Target, the protein ArsC: MTPSVLFVCVHNAGRSQMAAGWLRHLAGDAVEVRSAGSQPGERVNPAAVDAMAEVGIDISDQRPKVLTADAVEASDVVITMGCRDACPVFPGTRYLDWQLDDPAGKGVESVRPIRDEIERRIRGLLAELGVSSPA

Starting design, a 64-residue minibinder: QRTLMDELEELSAQAKSSDEFLKLLKKNLPPPFRDEYERQFGSMSEERAAETAYNHFEMMRNAR

The site on ArsC combines a loop running from C83 to T93 with the strand that follows it, R94 to D97. The binder meets it mainly through helix 3, helix 4 and the loop between them. Every structure and outcome here comes from computation, with nothing measured by experiment. Each trial makes a replacement in the reference, the best binder so far, which is initially the starting design.

## Trial 1: R48Q

Binder R48, in helix 4, lies against target D97 and forms a salt bridge with it. What does glutamine do here?

Prediction: Computed binding goes down sharply, and the variant has no reliable placement on the target. Glutamine is shorter and neutral, so the lost charge pairing is the likely cause.

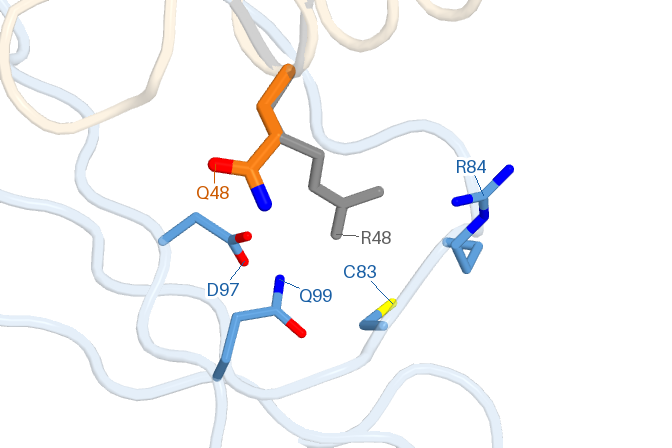
R48Q is overlaid on the reference pose near target C83, R84 and D97, with the old side chain gray, the new one orange and target residues blue. Here and below, any dashes link polar atoms that lie close in one sampled model; the text follows the consensus of the predictions, so the two can differ.

## Trial 2: Q40M

Binder Q40, in helix 3, hydrogen-bonds to the backbone of target F90 and T93. It also touches target Y95, and their backbones share a hydrogen bond. How does methionine fare?

Prediction: Predicted affinity falls steeply, leaving the binding geometry uncertain. Methionine may occupy space beside polar backbone groups without satisfying them.

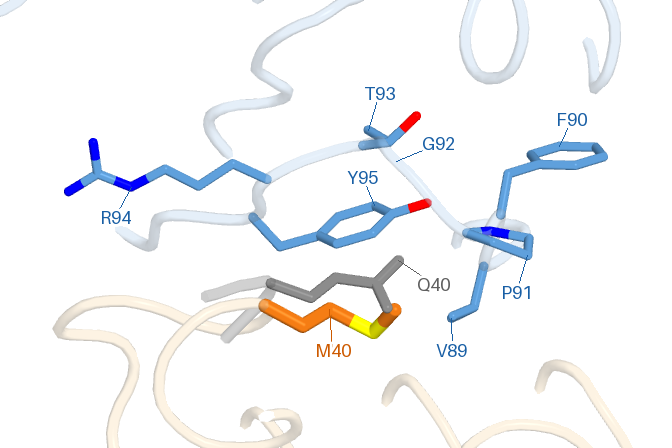
Q40M is shown with target F90, T93 and Y95.

## Trial 3: H56I

Binder H56, in helix 4, rests on target P88 and V89 and hydrogen-bonds to the V89 backbone. What follows from isoleucine?

Prediction: The replacement is predicted to be very harmful, and no dependable complex emerges. Isoleucine is hydrophobic like these neighbors, but the spot probably needs histidine's flat ring or its hydrogen bond.

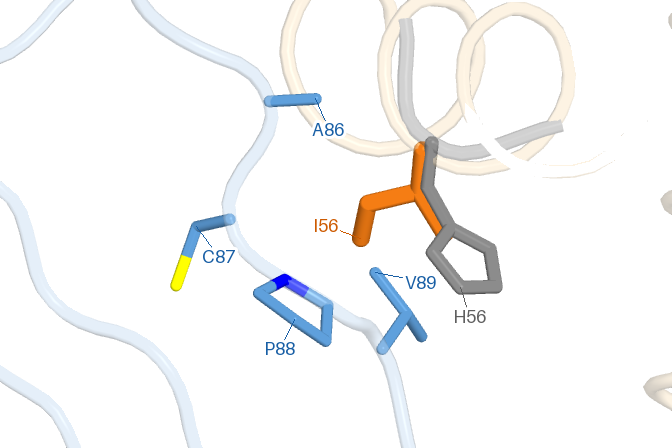
H56I is laid onto the reference pose beside target P88 and V89.

## Trial 4: S43Y

S43, in the binder's loop, hydrogen-bonds to target R94 and touches L96. How does tyrosine compare?

Prediction: Tyrosine is expected to reduce affinity greatly, and its contacts cannot be assigned. Its hydroxyl sits much farther from the backbone, probably too far to reproduce serine's bond.

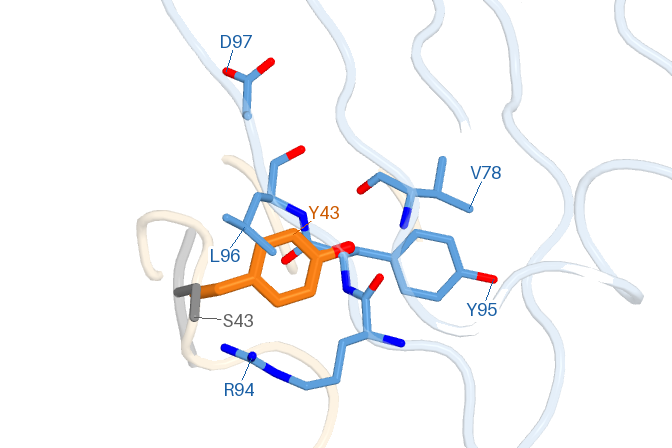
S43Y is superimposed on the reference pose near target R94 and L96.

## Trial 5: M44K

M44, also in the binder's loop, lies along target Y95, L96 and D97. What happens with lysine?

Prediction: Computed binding goes far down, with no clear docking arrangement. Although lysine could in principle pair with target D97, burying a charge against the strand likely costs more than it returns.

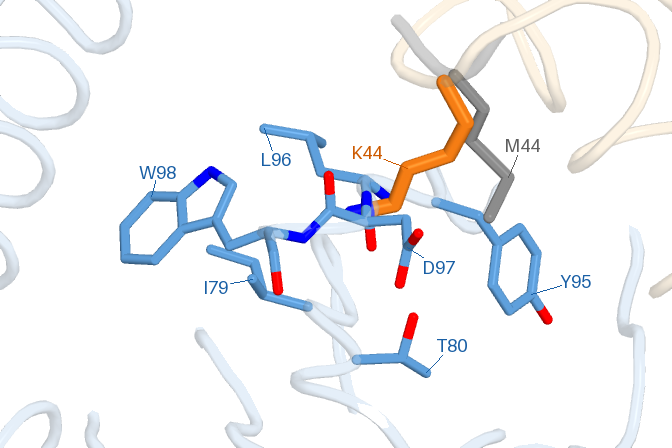
M44K is overlaid on the reference pose by target Y95, L96 and D97.

## Trial 6: M44I

What if binder M44, with the same contacts to target Y95, L96 and D97, becomes isoleucine?

Prediction: Predicted affinity falls heavily, and the complex is again uncertain. Hydrophobicity alone seems insufficient. Both replacements suggest that this position favors a side chain that is long and flexible as well as nonpolar.

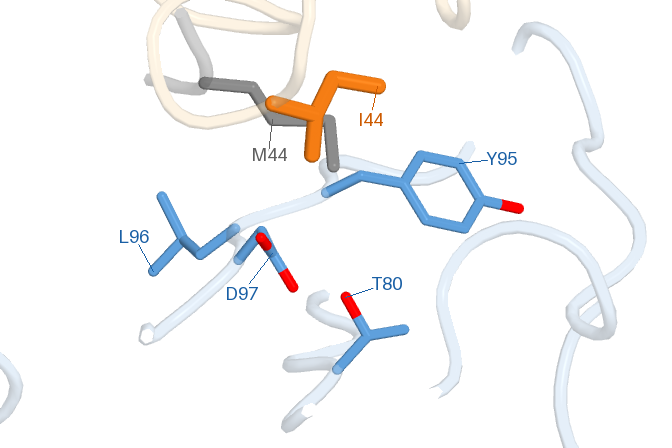
M44I appears with target T80, Y95, L96 and D97.

## Trial 7: N55W

Binder N55, in helix 4, sits against target A86. What is the effect of tryptophan?

Prediction: It is predicted to be harmful, though less so than the preceding replacements. No trustworthy pose is available, but the large ring may be hard to fit against the target loop.

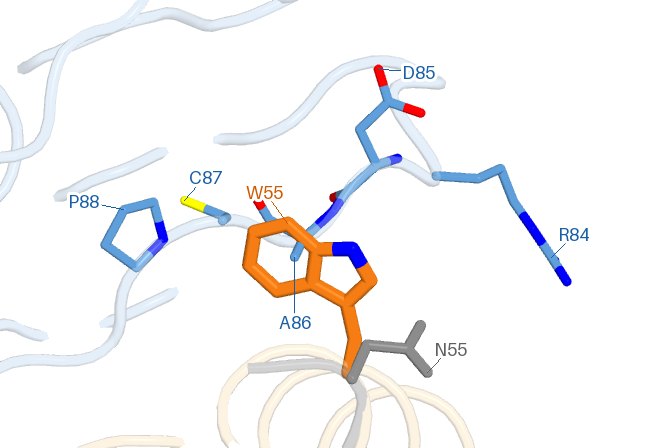
N55W is placed on the reference pose beside target R84 to P88.

## Trial 8: M59F

Binder M59, one turn farther along helix 4, also touches target A86. How does phenylalanine perform?

Prediction: Computed binding goes down markedly, and the binder's position is unresolved. A rigid ring may be unable to follow the loop's surface as methionine does.

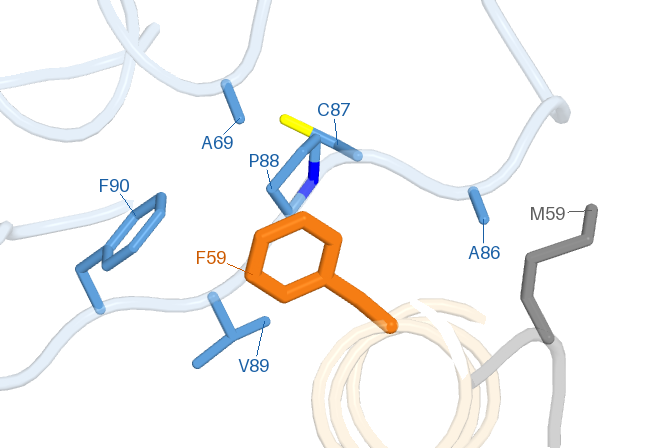
M59F is overlaid on the reference pose near target A86 to F90.

## Trial 9: Q40G

Binder Q40 hydrogen-bonds to the backbone of target F90, T93 and Y95 and leans on Y95. What happens when glycine removes its side chain?

Prediction: Predicted affinity rises, and Q40G joins the reference. Only the backbone-to-backbone bond with target Y95 remains, so the contacts do not explain the gain. Glycine may let the binder settle differently, without the nonpolar bulk of methionine.

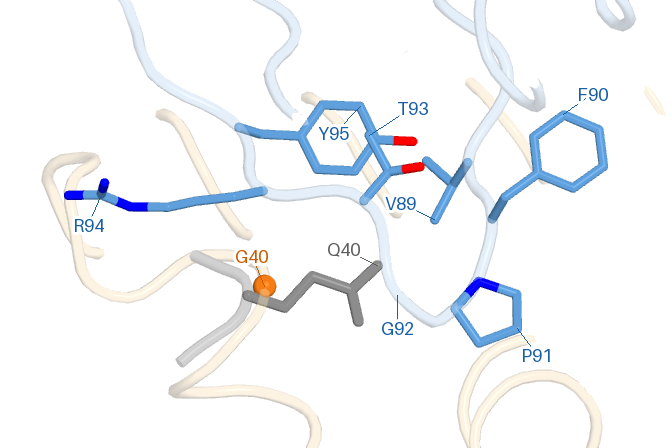
Q40G is shown with target F90, T93 and Y95.

## Trial 10: M5Y

Binder M5 reaches from helix 1 to target V89 and P91. What does tyrosine do in the Q40G reference?

Prediction: It is expected to reduce affinity severely, and no convincing complex is modelled. This small hydrophobic patch may not accommodate a wider, stiffer side chain with a polar tip.

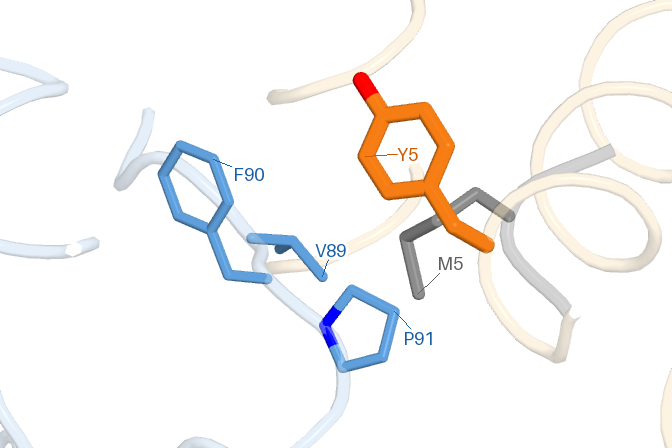
M5Y appears beside target V89, F90 and P91.

## Trial 11: F41R

Binder F41, in helix 3, contacts target V89 and Y95, spanning loop and strand. How does arginine fare?

Prediction: Computed binding goes down steeply, with no settled pose. Arginine probably gives up aromatic packing while bringing a charge into largely nonpolar surroundings.

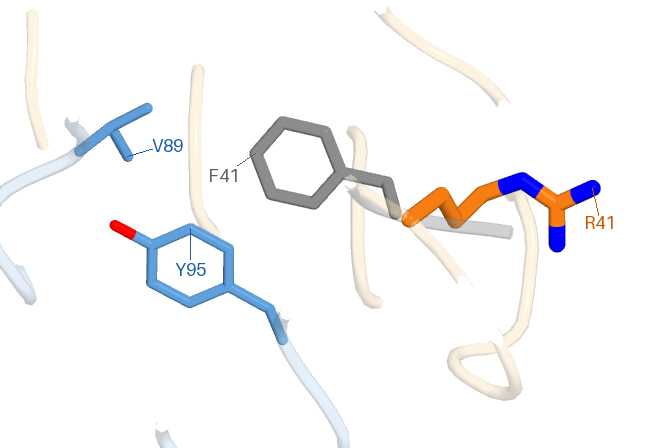
F41R is laid onto the reference pose with target V89 and Y95.

## Trial 12: H56I

Binder H56 still touches target P88 and V89 and bonds to the V89 backbone. What does isoleucine do with Q40G present?

Prediction: It is again predicted to be very harmful, and the placement is unreliable. The same result in two backgrounds strengthens the inference that histidine's shape or hydrogen bond matters.

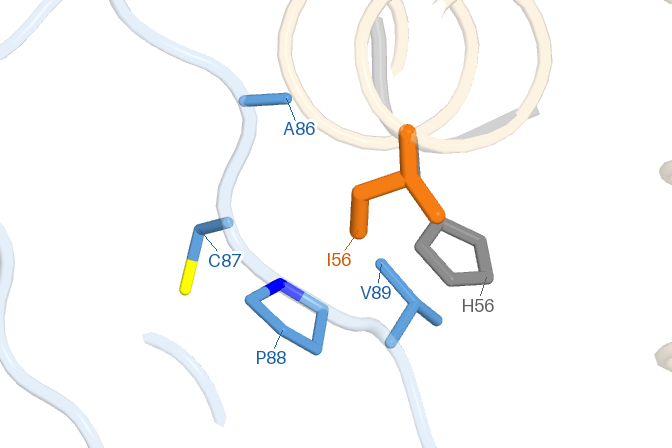
H56I is superimposed on the reference pose near target A86 to V89.

## Trial 13: E51A

Binder E51, in helix 4, forms a salt bridge with target R84. What follows from alanine?

Prediction: Predicted affinity falls a long way, and the interface is no longer well defined. Alanine generally suits helices, so the missing salt bridge is a likelier cause than a disturbed fold.

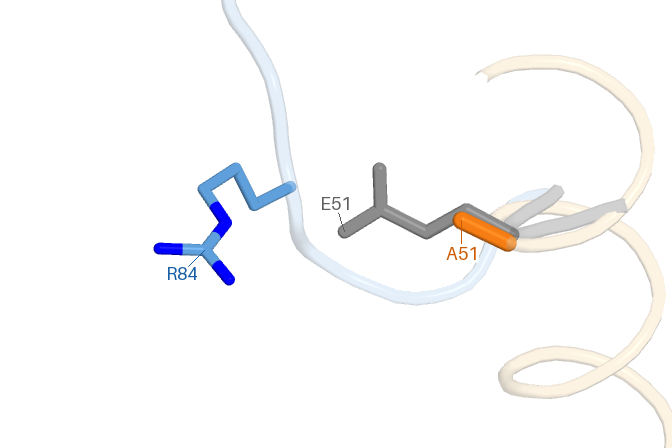
E51A is overlaid on the reference pose opposite target R84.

## Trial 14: A53G

Binder A53, in helix 4, only grazes target V89. What is the effect of glycine?

Prediction: Computed binding goes down greatly, without a credible bound arrangement. So slight a contact hardly explains this. Glycine may destabilize the helix or loosen the binder's own packing.

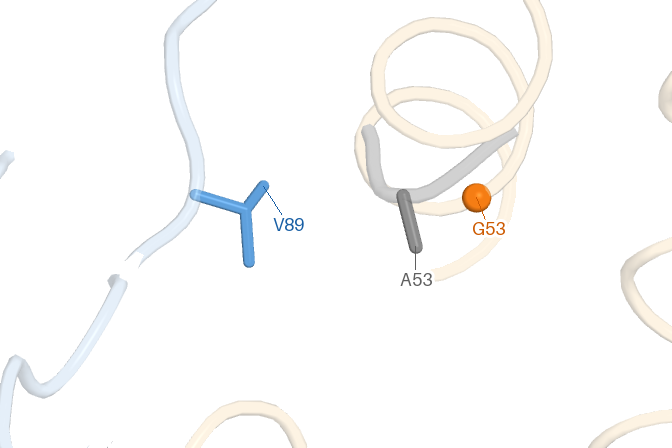
A53G is placed on the reference pose near target V89.

## Trial 15: R48Q

In the Q40G reference, binder R48 keeps its packing and salt bridge with target D97 and also hydrogen-bonds to the backbone of target C83. How does glutamine compare here?

Prediction: It is expected to reduce affinity sharply, and its contacts remain unknown. As in trial 1, glutamine probably lacks the necessary charge and reach.

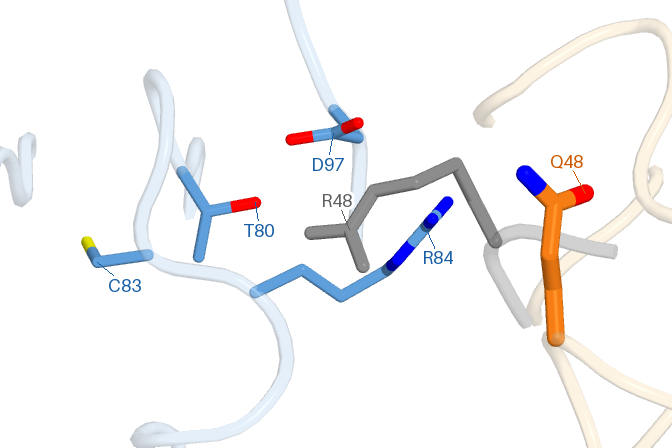
R48Q is shown with target T80, C83, R84 and D97.

## Trial 16: A53I

Binder A53 makes only glancing contact with target V89. What happens with isoleucine?

Prediction: The replacement is predicted to be helpful, and the reference becomes Q40G+A53I. I53 still just brushes target V89, so no new contact accounts for the gain. Together with the glycine result, this suggests that nonpolar bulk here supports the binder's own structure.

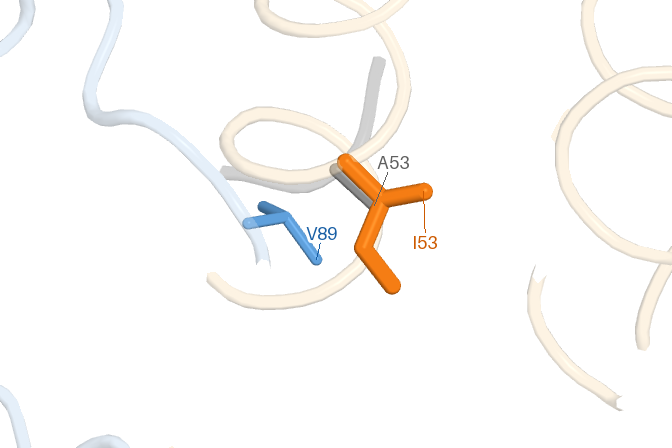
A53I appears beside target V89.

## Trial 17: S43G

Binder S43 hydrogen-bonds to target R94 and rests against L96. What does glycine do in the Q40G+A53I reference?

Prediction: Predicted affinity falls steeply, and the binder cannot be placed with confidence. Glycine removes the hydroxyl and may loosen the loop. With tyrosine also disfavored, a small hydrogen-bonding side chain seems to fit best.

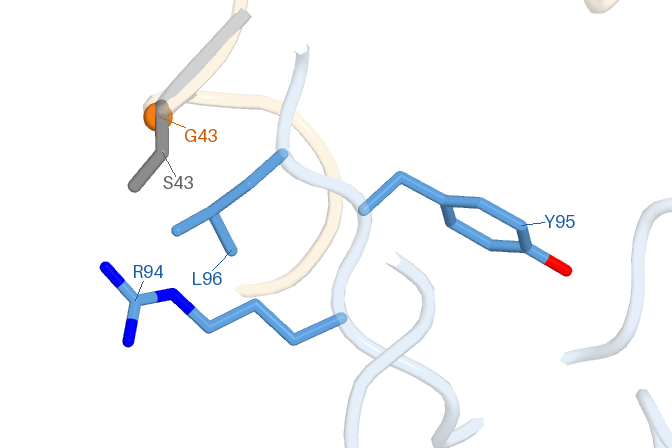
S43G is overlaid on the reference pose near target R94, Y95 and L96.

## Trial 18: G40Q

Binder G40 meets the target only through its backbone bond with Y95. What follows from restoring glutamine with I53 present?

Prediction: Computed binding goes up, and this variant becomes the reference. Q40 keeps the Y95 bond, hydrogen-bonds to the backbone of target F90, G92 and T93, and nestles against P91, G92 and T93. It engages more of the loop than in the starting design, perhaps because I53 subtly shifts the binder. That could explain why the preference seen in trial 9 reverses.

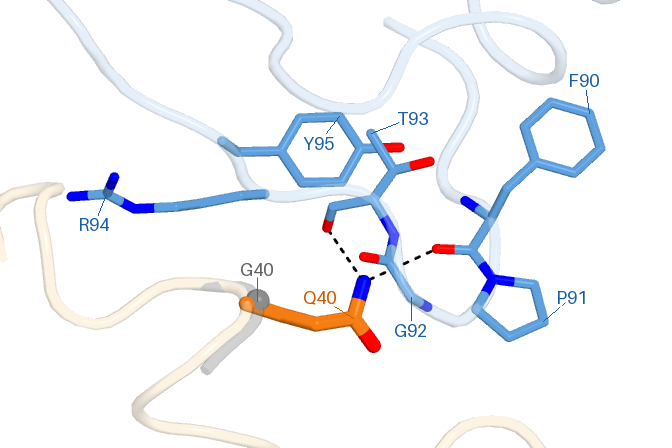
G40Q is shown with target F90 to Y95.

## What the predictions favor

The best design overall: QRTLMDELEELSAQAKSSDEFLKLLKKNLPPPFRDEYERQFGSMSEERAAETIYNHFEMMRNAR

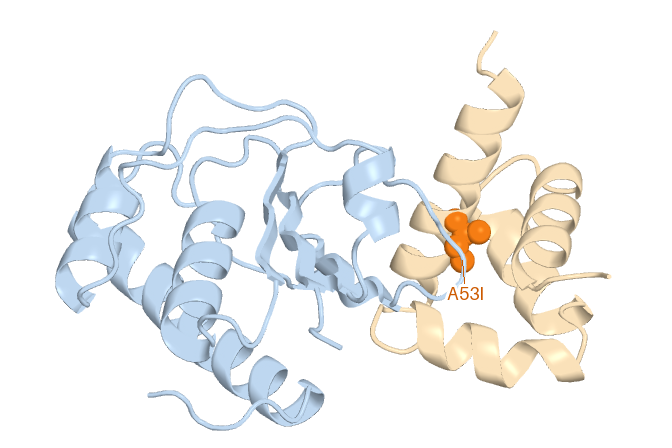
The final complex shows the target in pale blue and the binder in pale orange, with the side chain that differs from the start as orange spheres.

This design differs from the start only by A53I, yet its predicted affinity is far higher. Position 53 scarcely meets the target, so its preference for isoleucine over alanine, and alanine over glycine, probably reflects support for the binding surface.

Along the target strand, the predictions favor a backbone hydrogen bond from binder position 40 to Y95, a small polar serine at 43 for R94, and a flexible methionine at 44 across Y95 to D97. With I53 present, glutamine is preferred at 40, where it can bond to the target loop's backbone. With A53, glycine does better, so a choice at one position is worth retesting after another changes.

On the hydrophobic patch around target P88, V89 and P91, the predictions favor binder M5, aromatic F41 and H56, which combines packing with a hydrogen bond. Binder N55 and M59 cover target A86. Two charge pairs complete the interface: positive binder R48 with target D97, and negative binder E51 with target R84.

The predictions disfavor neutralizing either of those binder charges, placing a positive charge at 41 or 44, and introducing large aromatic rings at 5, 43, 55 or 59. They also argue against isoleucine at 44 or 56, methionine at 40, and glycine at 43 or 53.